# Mutating a minibinder against an L27 domain-containing protein

The surface this binder covers is almost entirely helical, with stretches of nonpolar and aromatic side chains bordered by charged ones. It belongs to an L27 domain-containing protein from birds (Neognathae), and the binder is a 94-residue miniprotein with three helices.

Target sequence: MPVKKKDTDRALVLLEEYCKKLRKPEEQQLKKAIRKVMSIFKSSLFQALLDIQEFYEVTLLNSQKSYEQKIEEANQVAEKWEKTTSAPDHENLQKNQEVI

Starting binder: SPDERELIMILEKELYLLEEKAITYIKGLEEFAERLKRQEEELKRKGDSEANVRERRRLRRIRRVFLRRIRMAEEVARNEELKRNLRRLIRALQ

A model of the two together, with the target as the first chain:
């Protein structure tokens, strides 16, 4: 089953709560392994792969969508990614500022 | 507990599988990126009407934003086949 973003967010919360309970010396290797997995799920690589998977499956793989519709959806995805990575100053007027 | 250890192993396995499947997704995105670039070049040949310039700018913005995200992924990827495919996609987006 492919992993989804909201599932990973819930898993991270649960793993963090669980890690707080691991205080015994024999549990410290497990705690270290859990922190490693949490770091992977927070990583920019994992997030980028999930974003690519979603775009491919929702947009590119759908043979019922025309090329023009796929371009429009790619544009919407691009706007979403700009807002979550680093906010542009504003929604640009006519998008002329980013070309320069 | 053993249940939590099993969950961690499952999540690590899912990451590995995601990386393997991502190569297919990246090749598909590479094809889409090359098509965008060809369309941008075709619009450039048709001249500088306001509509053509506007559409070229939209396509370039899409490529630029995707390029930024893909470069971030390529920088940190450790799987050599994945890195190789990400580099191909970077070239297609450039």
């Amino acid at each position: 089953m492919p992993v989804k973003k909201k599932d990973t967010d819930r898993a991270l919360v649960l793993l963090e709560e669980y890690c707080k309970k691991l205080r015994k010396p024999e549990e410290q290797q497990l705690k270290k392994a859990i922190r490693k997995v949490m770091s992977i799920f927070k990583s920019s690589l994992f997030q980028a792969l999930l974003d690519i998977q979603e775009f491919y499956e929702v947009t590119l793989l759908n043979s019922q969508k025309s090329y023009e519709q796929k371009i429009e959806e790619a544009n919407q995805v691009a706007e979403k990614w700009e807002k979550t990575t680093s906010a542009p100053d504003h929604e640009n007027l006519q998008k002329n500022q980013e070309v320069i | 507990s053993p249940d939590e250890r099993e969950l961690i192993m499952i999540l690590e396995k899912e990451l590995y599988l995601l990386e393997e499947k991502a190569i297919t997704y990246i090749k598909g995105l590479e094809e889409f990126a090359e098509r965008l670039k060809r369309q941008e070049e075709e619009l450039k040949r048709k001249g500088d009407s306001e509509a053509n310039v506007r559409e070229r700018r939209r396509l370039r913005r899409i490529r630029r934003v995707f390029l930024r995200r893909i470069r971030m992924a390529e920088e940190v990827a450790r799987n050599e086949e994945l890195k190789r495919n990400l580099r191909r996609l970077i070239r297609a987006l450039q």

All structures and changes in binding come from a computational model, and none is measured. Each design adds mutations to the incumbent, the best binder so far, and is compared with it.

## The aromatic anchor and nearby charges

Design 1 makes E4Q, E14M and F32V. Binder Glu4 touches target Tyr18, and Glu14 touches target Val3. Binder Phe32 nestles among target Phe55, Leu60, Tyr67, Lys70, Ile71 and Ala74. How does this look for binding?

Result: Poor; predicted binding deteriorates. Gln4 adds target Leu30 and Met14 only grazes its partner, while Val32 keeps just target Leu60. Valine is probably too small for the pocket, though its effect is not isolated.

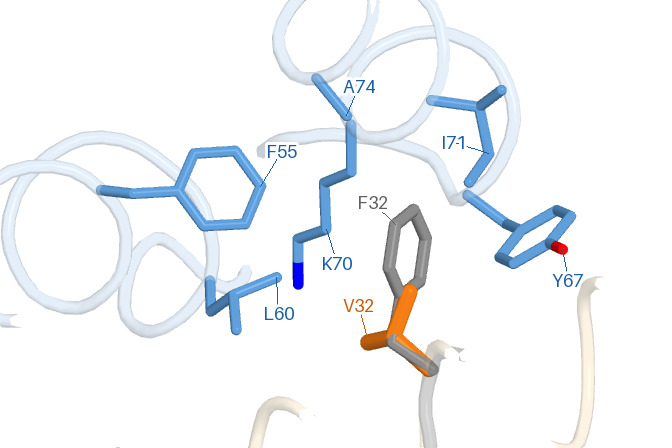
F32V beside target Phe55, Leu60, Tyr67 and Ile71, with the old side chain gray, the new one orange and target residues blue. In every panel, a dashed line is a polar contact in that particular model; the discussion ignores those that don't recur across predictions.

Design 2 makes R35V, R58F and R69F. Binder Arg35 rests on target Tyr67, Arg58 pairs with target Glu68 and Glu72, and Arg69 pairs with target Asp51 while lying against Ala48 and Trp81. Does the grip weaken or strengthen?

Result: The predicted grip weakens greatly. No reliable bound arrangement emerges, so new contacts are unknown. Removing salt bridges at two sites is a plausible cause.

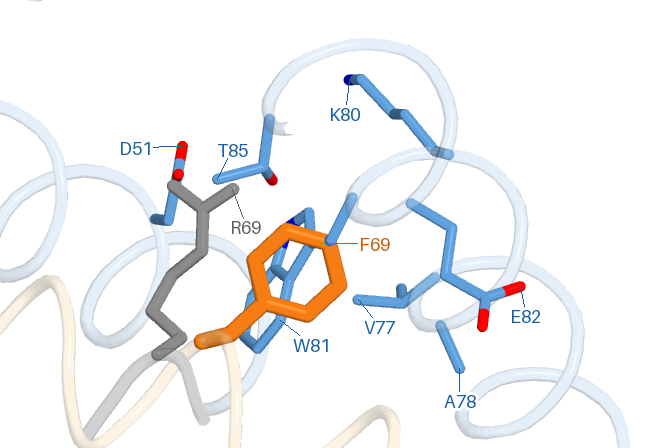
R69F, laid onto the incumbent's pose, near target Asp51 and Trp81.

Design 3 makes R57L and R61N. Binder Arg57 has no stable partner, while Arg61 hydrogen-bonds to target Asn75, touches Glu79 and pairs with Glu82. Where does this design stand?

Result: Level with the incumbent in predicted binding. Neither new residue holds a contact, so the polar links at position 61 seem dispensable.

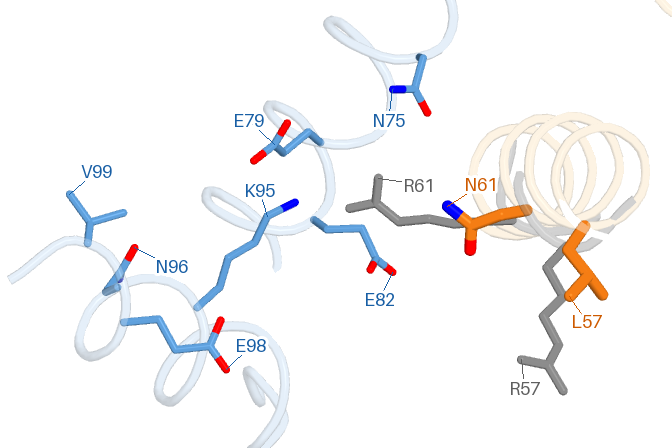
R61N and R57L near target Asn75, Glu79 and Glu82.

Design 4 makes E14Q, E19V and R58K. Binder Glu14 touches target Val3, Glu19 grazes target Leu45 and Leu49, and Arg58 bridges target Glu68 and Glu72. Is an improvement predicted?

Result: No, the two are roughly equal. Gln14 loses its contact and Val19 finds target Val99. Lys58 keeps the salt bridge to target Glu72, suggesting that either positive side chain can serve.

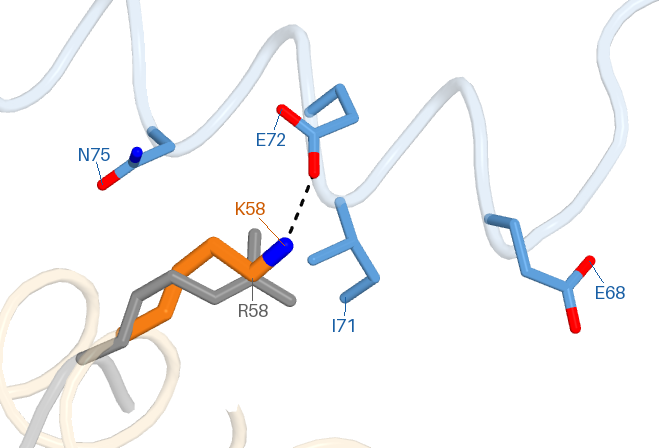
R58K with target Glu68, Ile71, Glu72 and Asn75.

## Nonpolar contacts along the helices

Design 5 makes L11M and R64Q. Binder Leu11 sits against target Val37 and Phe41, while Arg64 has no lasting contact. Would these mutations disrupt binding?

Result: No, predicted binding looks undisturbed. Met11, similarly greasy, keeps both partners, and Gln64 stays unengaged.

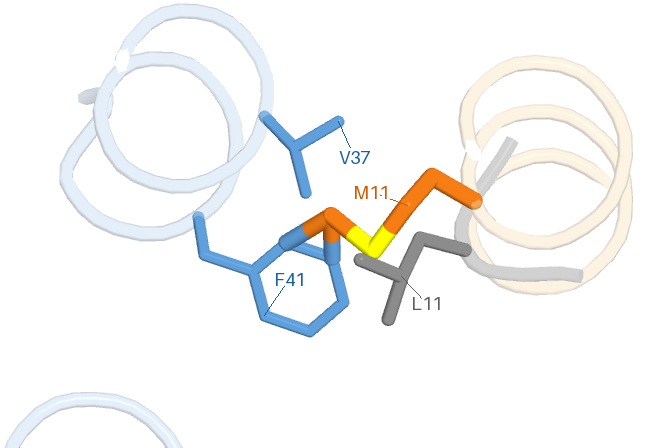
L11M with target Val37 and Phe41, the old binder laid onto the new pose.

Design 6 makes L36Y and L59F. Both binder leucines lean on target Ile71. Is the binder likely to become stickier?

Result: No, it is predicted to be far less sticky. Both rings still touch that isoleucine, but binder Phe32 loses target Phe55 and Ala74. The added bulk may push the anchor partly out of its pocket.

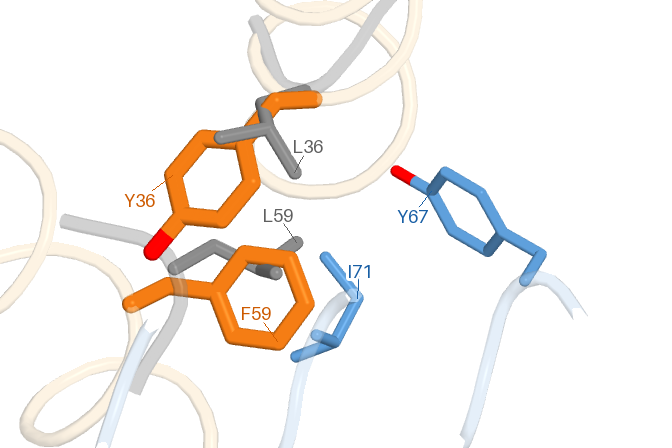
L36Y and L59F beside target Tyr67 and Ile71.

Design 7 makes R5E and L59Q. Binder Arg5 brushes target Leu30, and Leu59 rests on target Ile71. How does binding look?

Result: Unremarkable, with predicted binding about unchanged. Glu5 and Gln59 only skim those partners. Close packing at position 59 appears optional, which fits crowding as the trouble in design 6.

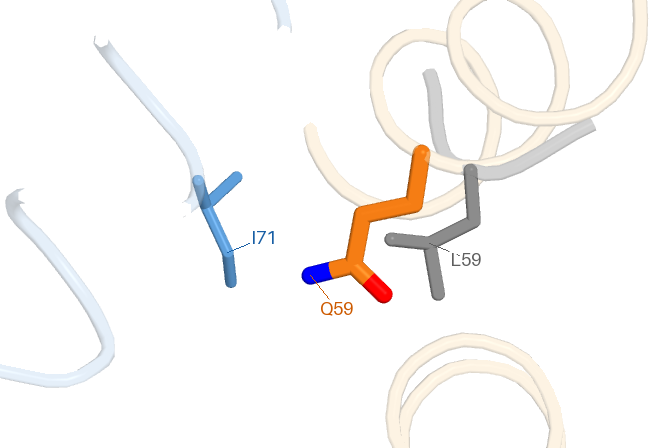
L59Q beside target Ile71.

Design 8 makes Y25I and F32Y. Binder Tyr25 hydrogen-bonds to target Gln53 and Glu57 and lies against Tyr56, while binder Phe32 fills the pocket between target Phe55 and Ile71. Is the grip weaker or stronger?

Result: Much weaker, as modelled. Ile25 still touches target Gln53 and Tyr56, but its side chain cannot hydrogen-bond. Tyr32 loses target Tyr67, Lys70 and Ala74. Either mutation could be responsible.

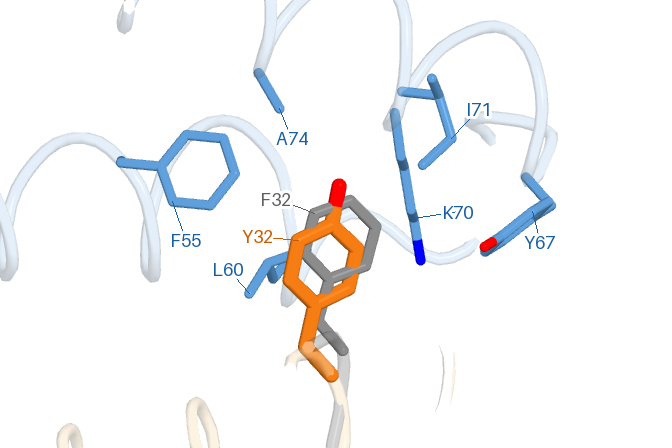
F32Y among target Phe55, Leu60, Tyr67, Lys70, Ile71 and Ala74.

Design 9 makes R5M and L82I. Binder Arg5 grazes target Leu30, and Leu82, on the third helix, touches target Leu49. Where does this design stand?

Result: Level with the incumbent in predicted binding. Neither replacement keeps a steady contact, so both positions probably contribute little in this pose.

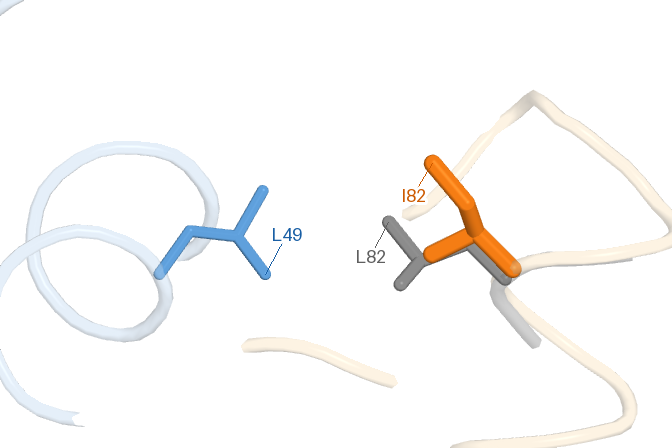
L82I near target Leu49.

## The polar rim and its neighbors

Design 10 makes E4Y, L15M and R61K. Binder Glu4 touches target Tyr18, Leu15 meets target Ile40 and Phe46, and Arg61 engages target Asn75, Glu79 and Glu82. Is an improvement predicted?

Result: No, it is roughly equal. Tyr4 adds target Leu30 and Ile34, Met15 adds target Phe41, and Lys61 pairs with target Glu79. Losses at binder Glu12 and Glu14 may offset the gains.

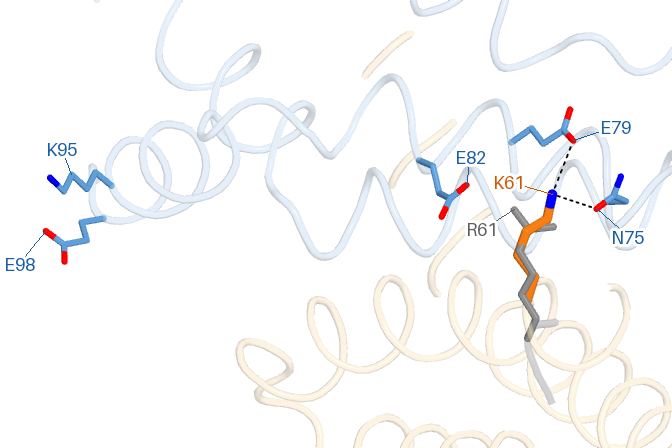
R61K near target Asn75, Glu79 and Glu82.

Design 11 makes L7M, L36I and R61W. Binder Leu7 brushes target Leu15, Leu36 rests on target Ile71, and Arg61 links target Asn75 and Glu82. Would binding be disrupted?

Result: No, modelled binding holds steady. Met7 and Ile36 keep the old contacts, and Trp61 lies on target Ala78 and Glu79. Having accepted small, charged and aromatic residues, position 61 looks permissive.

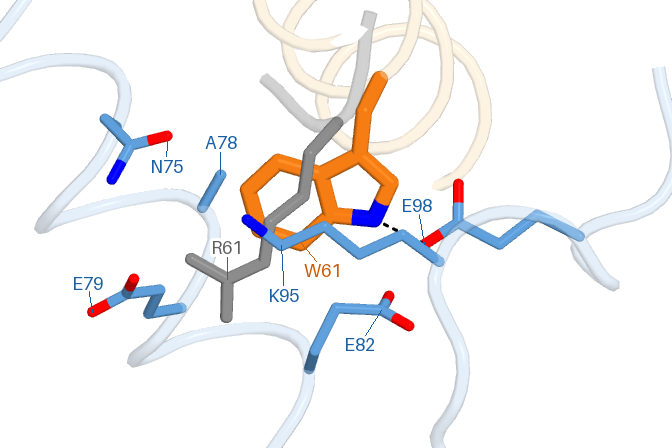
R61W near target Asn75, Ala78, Glu79 and Glu82.

Design 12 makes Q39W, R58F and R60Y. Binder Gln39 hydrogen-bonds to target Tyr67, Arg58 pairs with target Glu68 and Glu72, and Arg60 has no regular partner. Is the binder likely to be stickier?

Result: No, the prediction is less sticky. Trp39 only grazes the tyrosine, Tyr60 remains unengaged, and Phe58 touches target Ile71 and Asn75 without salt bridges. Both designs with R58F lose ground while the one with R58K holds, hinting that charge matters, although other mutations accompany each.

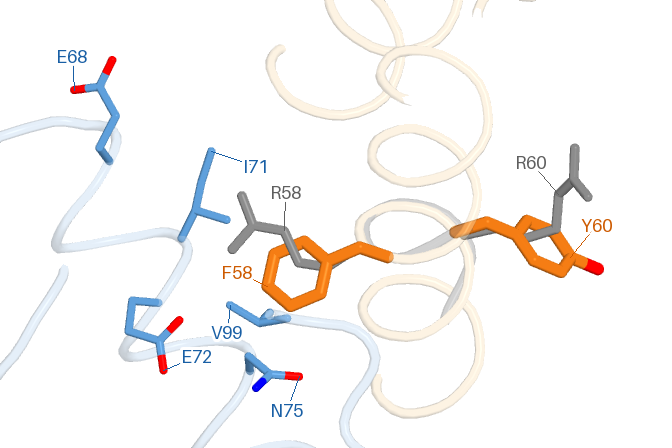
R58F and R60Y with target Glu68, Ile71, Glu72, Asn75 and Val99.

## The central patch and the target's N-terminal helices

Design 13 makes L11M, L18F and R60K. Binder Leu11 touches target Val37 and Phe41, Leu18 meets target Phe46, Leu49, Leu50 and Gln53, and Arg60 holds no contact. How does binding look?

Result: Unremarkable; predicted binding is about the same. Met11 adds target Ala11 and Leu15, and Lys60 stays free. Phe18 keeps the leucine's partners, so the patch seems to accept a ring without rewarding it.

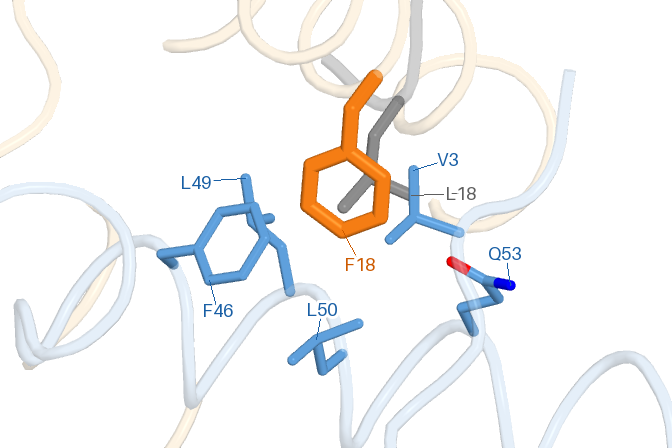
L18F with target Val3, Phe46, Leu49, Leu50 and Gln53.

Design 14 makes L11A, E12V and I70L. Binder Leu11 and Glu12 both touch target Val37, Leu11 also meets target Phe41, and Ile70 rests on target Ile52. Does the grip weaken or strengthen?

Result: The predicted grip strengthens, and this design becomes the incumbent. The pose shifts: binder Ala11 meets the target's own Ala11, Val12 grazes target Leu15, and Leu70 stays on target Ile52. Binder Ile8 moves to target Leu14 and Tyr18, and Glu4 pairs with target Lys21. Less bulk and charge may let the helix settle differently, but no mutation earns credit alone.

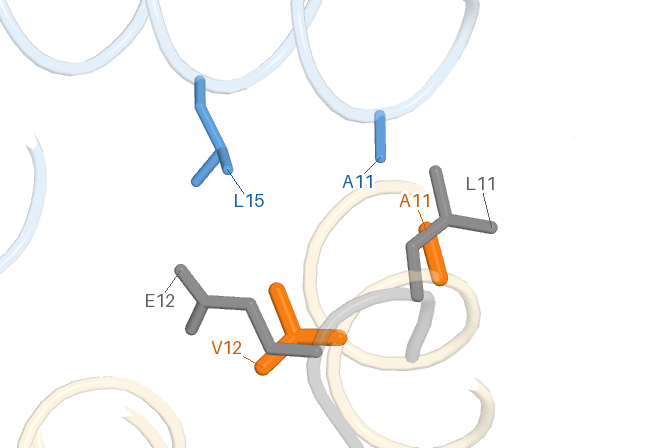
L11A and E12V near target Ala11 and Leu15, the old binder laid onto the new pose.

Design 15 adds L29N and L82F. In the shifted pose, binder Leu29 touches target Ile52, Phe55, Tyr56 and Leu60, while Leu82 meets target Val37 and Ile40. Where does this design stand?

Result: Ahead in predicted binding, so it becomes the incumbent. Asn29 trades some packing for a hydrogen bond to the backbone of target Ile52. Phe82 keeps its partners and also reaches target Phe41 and Phe46. Either the hydrogen bond or the better-filled nonpolar site could explain the gain.

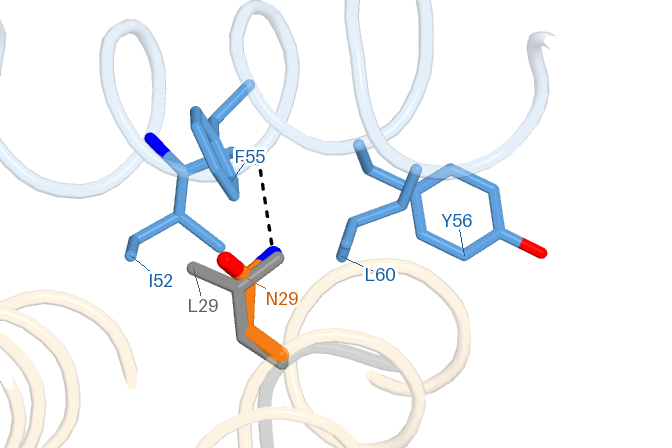
L29N with target Ile52, Phe55, Tyr56 and Leu60.

Design 16 makes M72V and R88M. Binder Met72 covers target Ser44, Leu45 and Ala48, and Arg88 skims target Gln29, Leu30 and Ala33. Is an improvement predicted?

Result: No, they are roughly equal. Val72 loses target Ser44 and Met88 settles on target Leu30, small changes that may cancel.

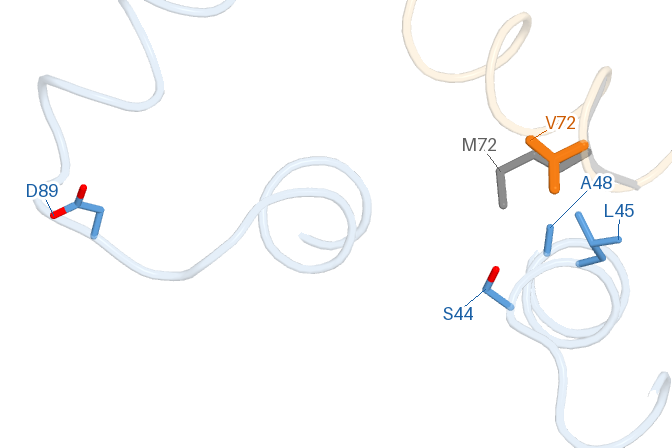
M72V near target Ser44, Leu45 and Ala48.

## The aromatic pocket and the target's Leu45

Design 17 makes F32Y and E75K. Binder Phe32 occupies its usual pocket, and Glu75 touches target Leu45. Would binding be disrupted?

Result: No, predicted binding looks undisturbed. Lys75 keeps the leucine contact, and Tyr32 retains target Phe55, Leu60 and Ala74. This tolerance casts suspicion on Y25I in design 8, though the pose and background differ.

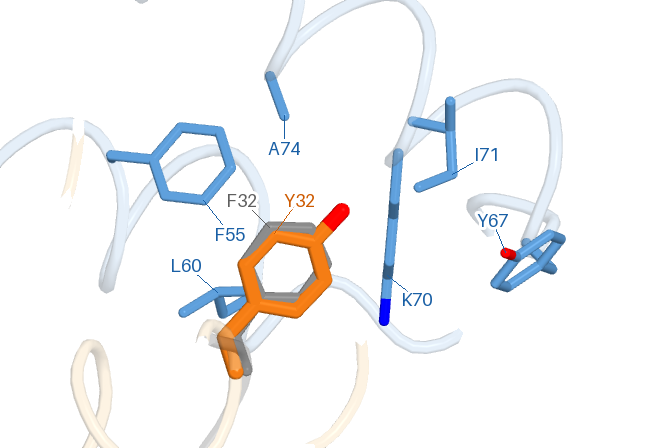
F32Y beside target Phe55, Leu60, Tyr67, Lys70, Ile71 and Ala74.

## What this target wants

The best binder is design 15, carrying L11A, E12V, L29N, I70L and L82F. Its modelled interface is confident, and it is predicted to bind far better than the starting design.

Final binder: SPDERELIMIAVKELYLLEEKAITYIKGNEEFAERLKRQEEELKRKGDSEANVRERRRLRRIRRVFLRRLRMAEEVARNEEFKRNLRRLIRALQ

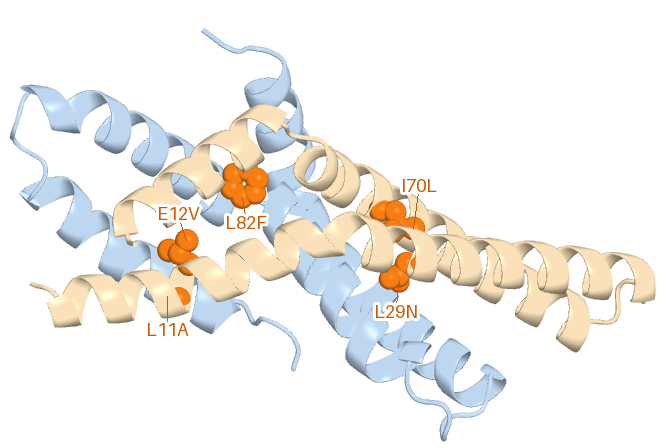
The final complex, with the target pale blue, the binder pale orange and side chains that differ from the start as orange spheres.

The predictions favor an aromatic ring at binder position 32, in the pocket around target Phe55, and a hydrogen-bonding tyrosine at 25, facing target Glu57. They also favor keeping positive charges at 58 and 69, opposite target Glu72 and Asp51. Binder Leu15, Leu18, Phe66 and Val76 supply broad nonpolar packing, though only the first two are varied. Position 61 is forgiving despite its polar contacts.

The predicted gains come in sets: small Ala11 with nonpolar Val12 and Leu70, then Asn29 against the target backbone with Phe82 among target Val37, Ile40, Phe41 and Phe46.

The same predictions argue against shrinking position 32, removing the hydroxyl-bearing ring at 25, placing rings at both 36 and 59, or trading the salt-bridging arginines at 58 and 69 for nonpolar residues. Each warning is an inference from mutations made together.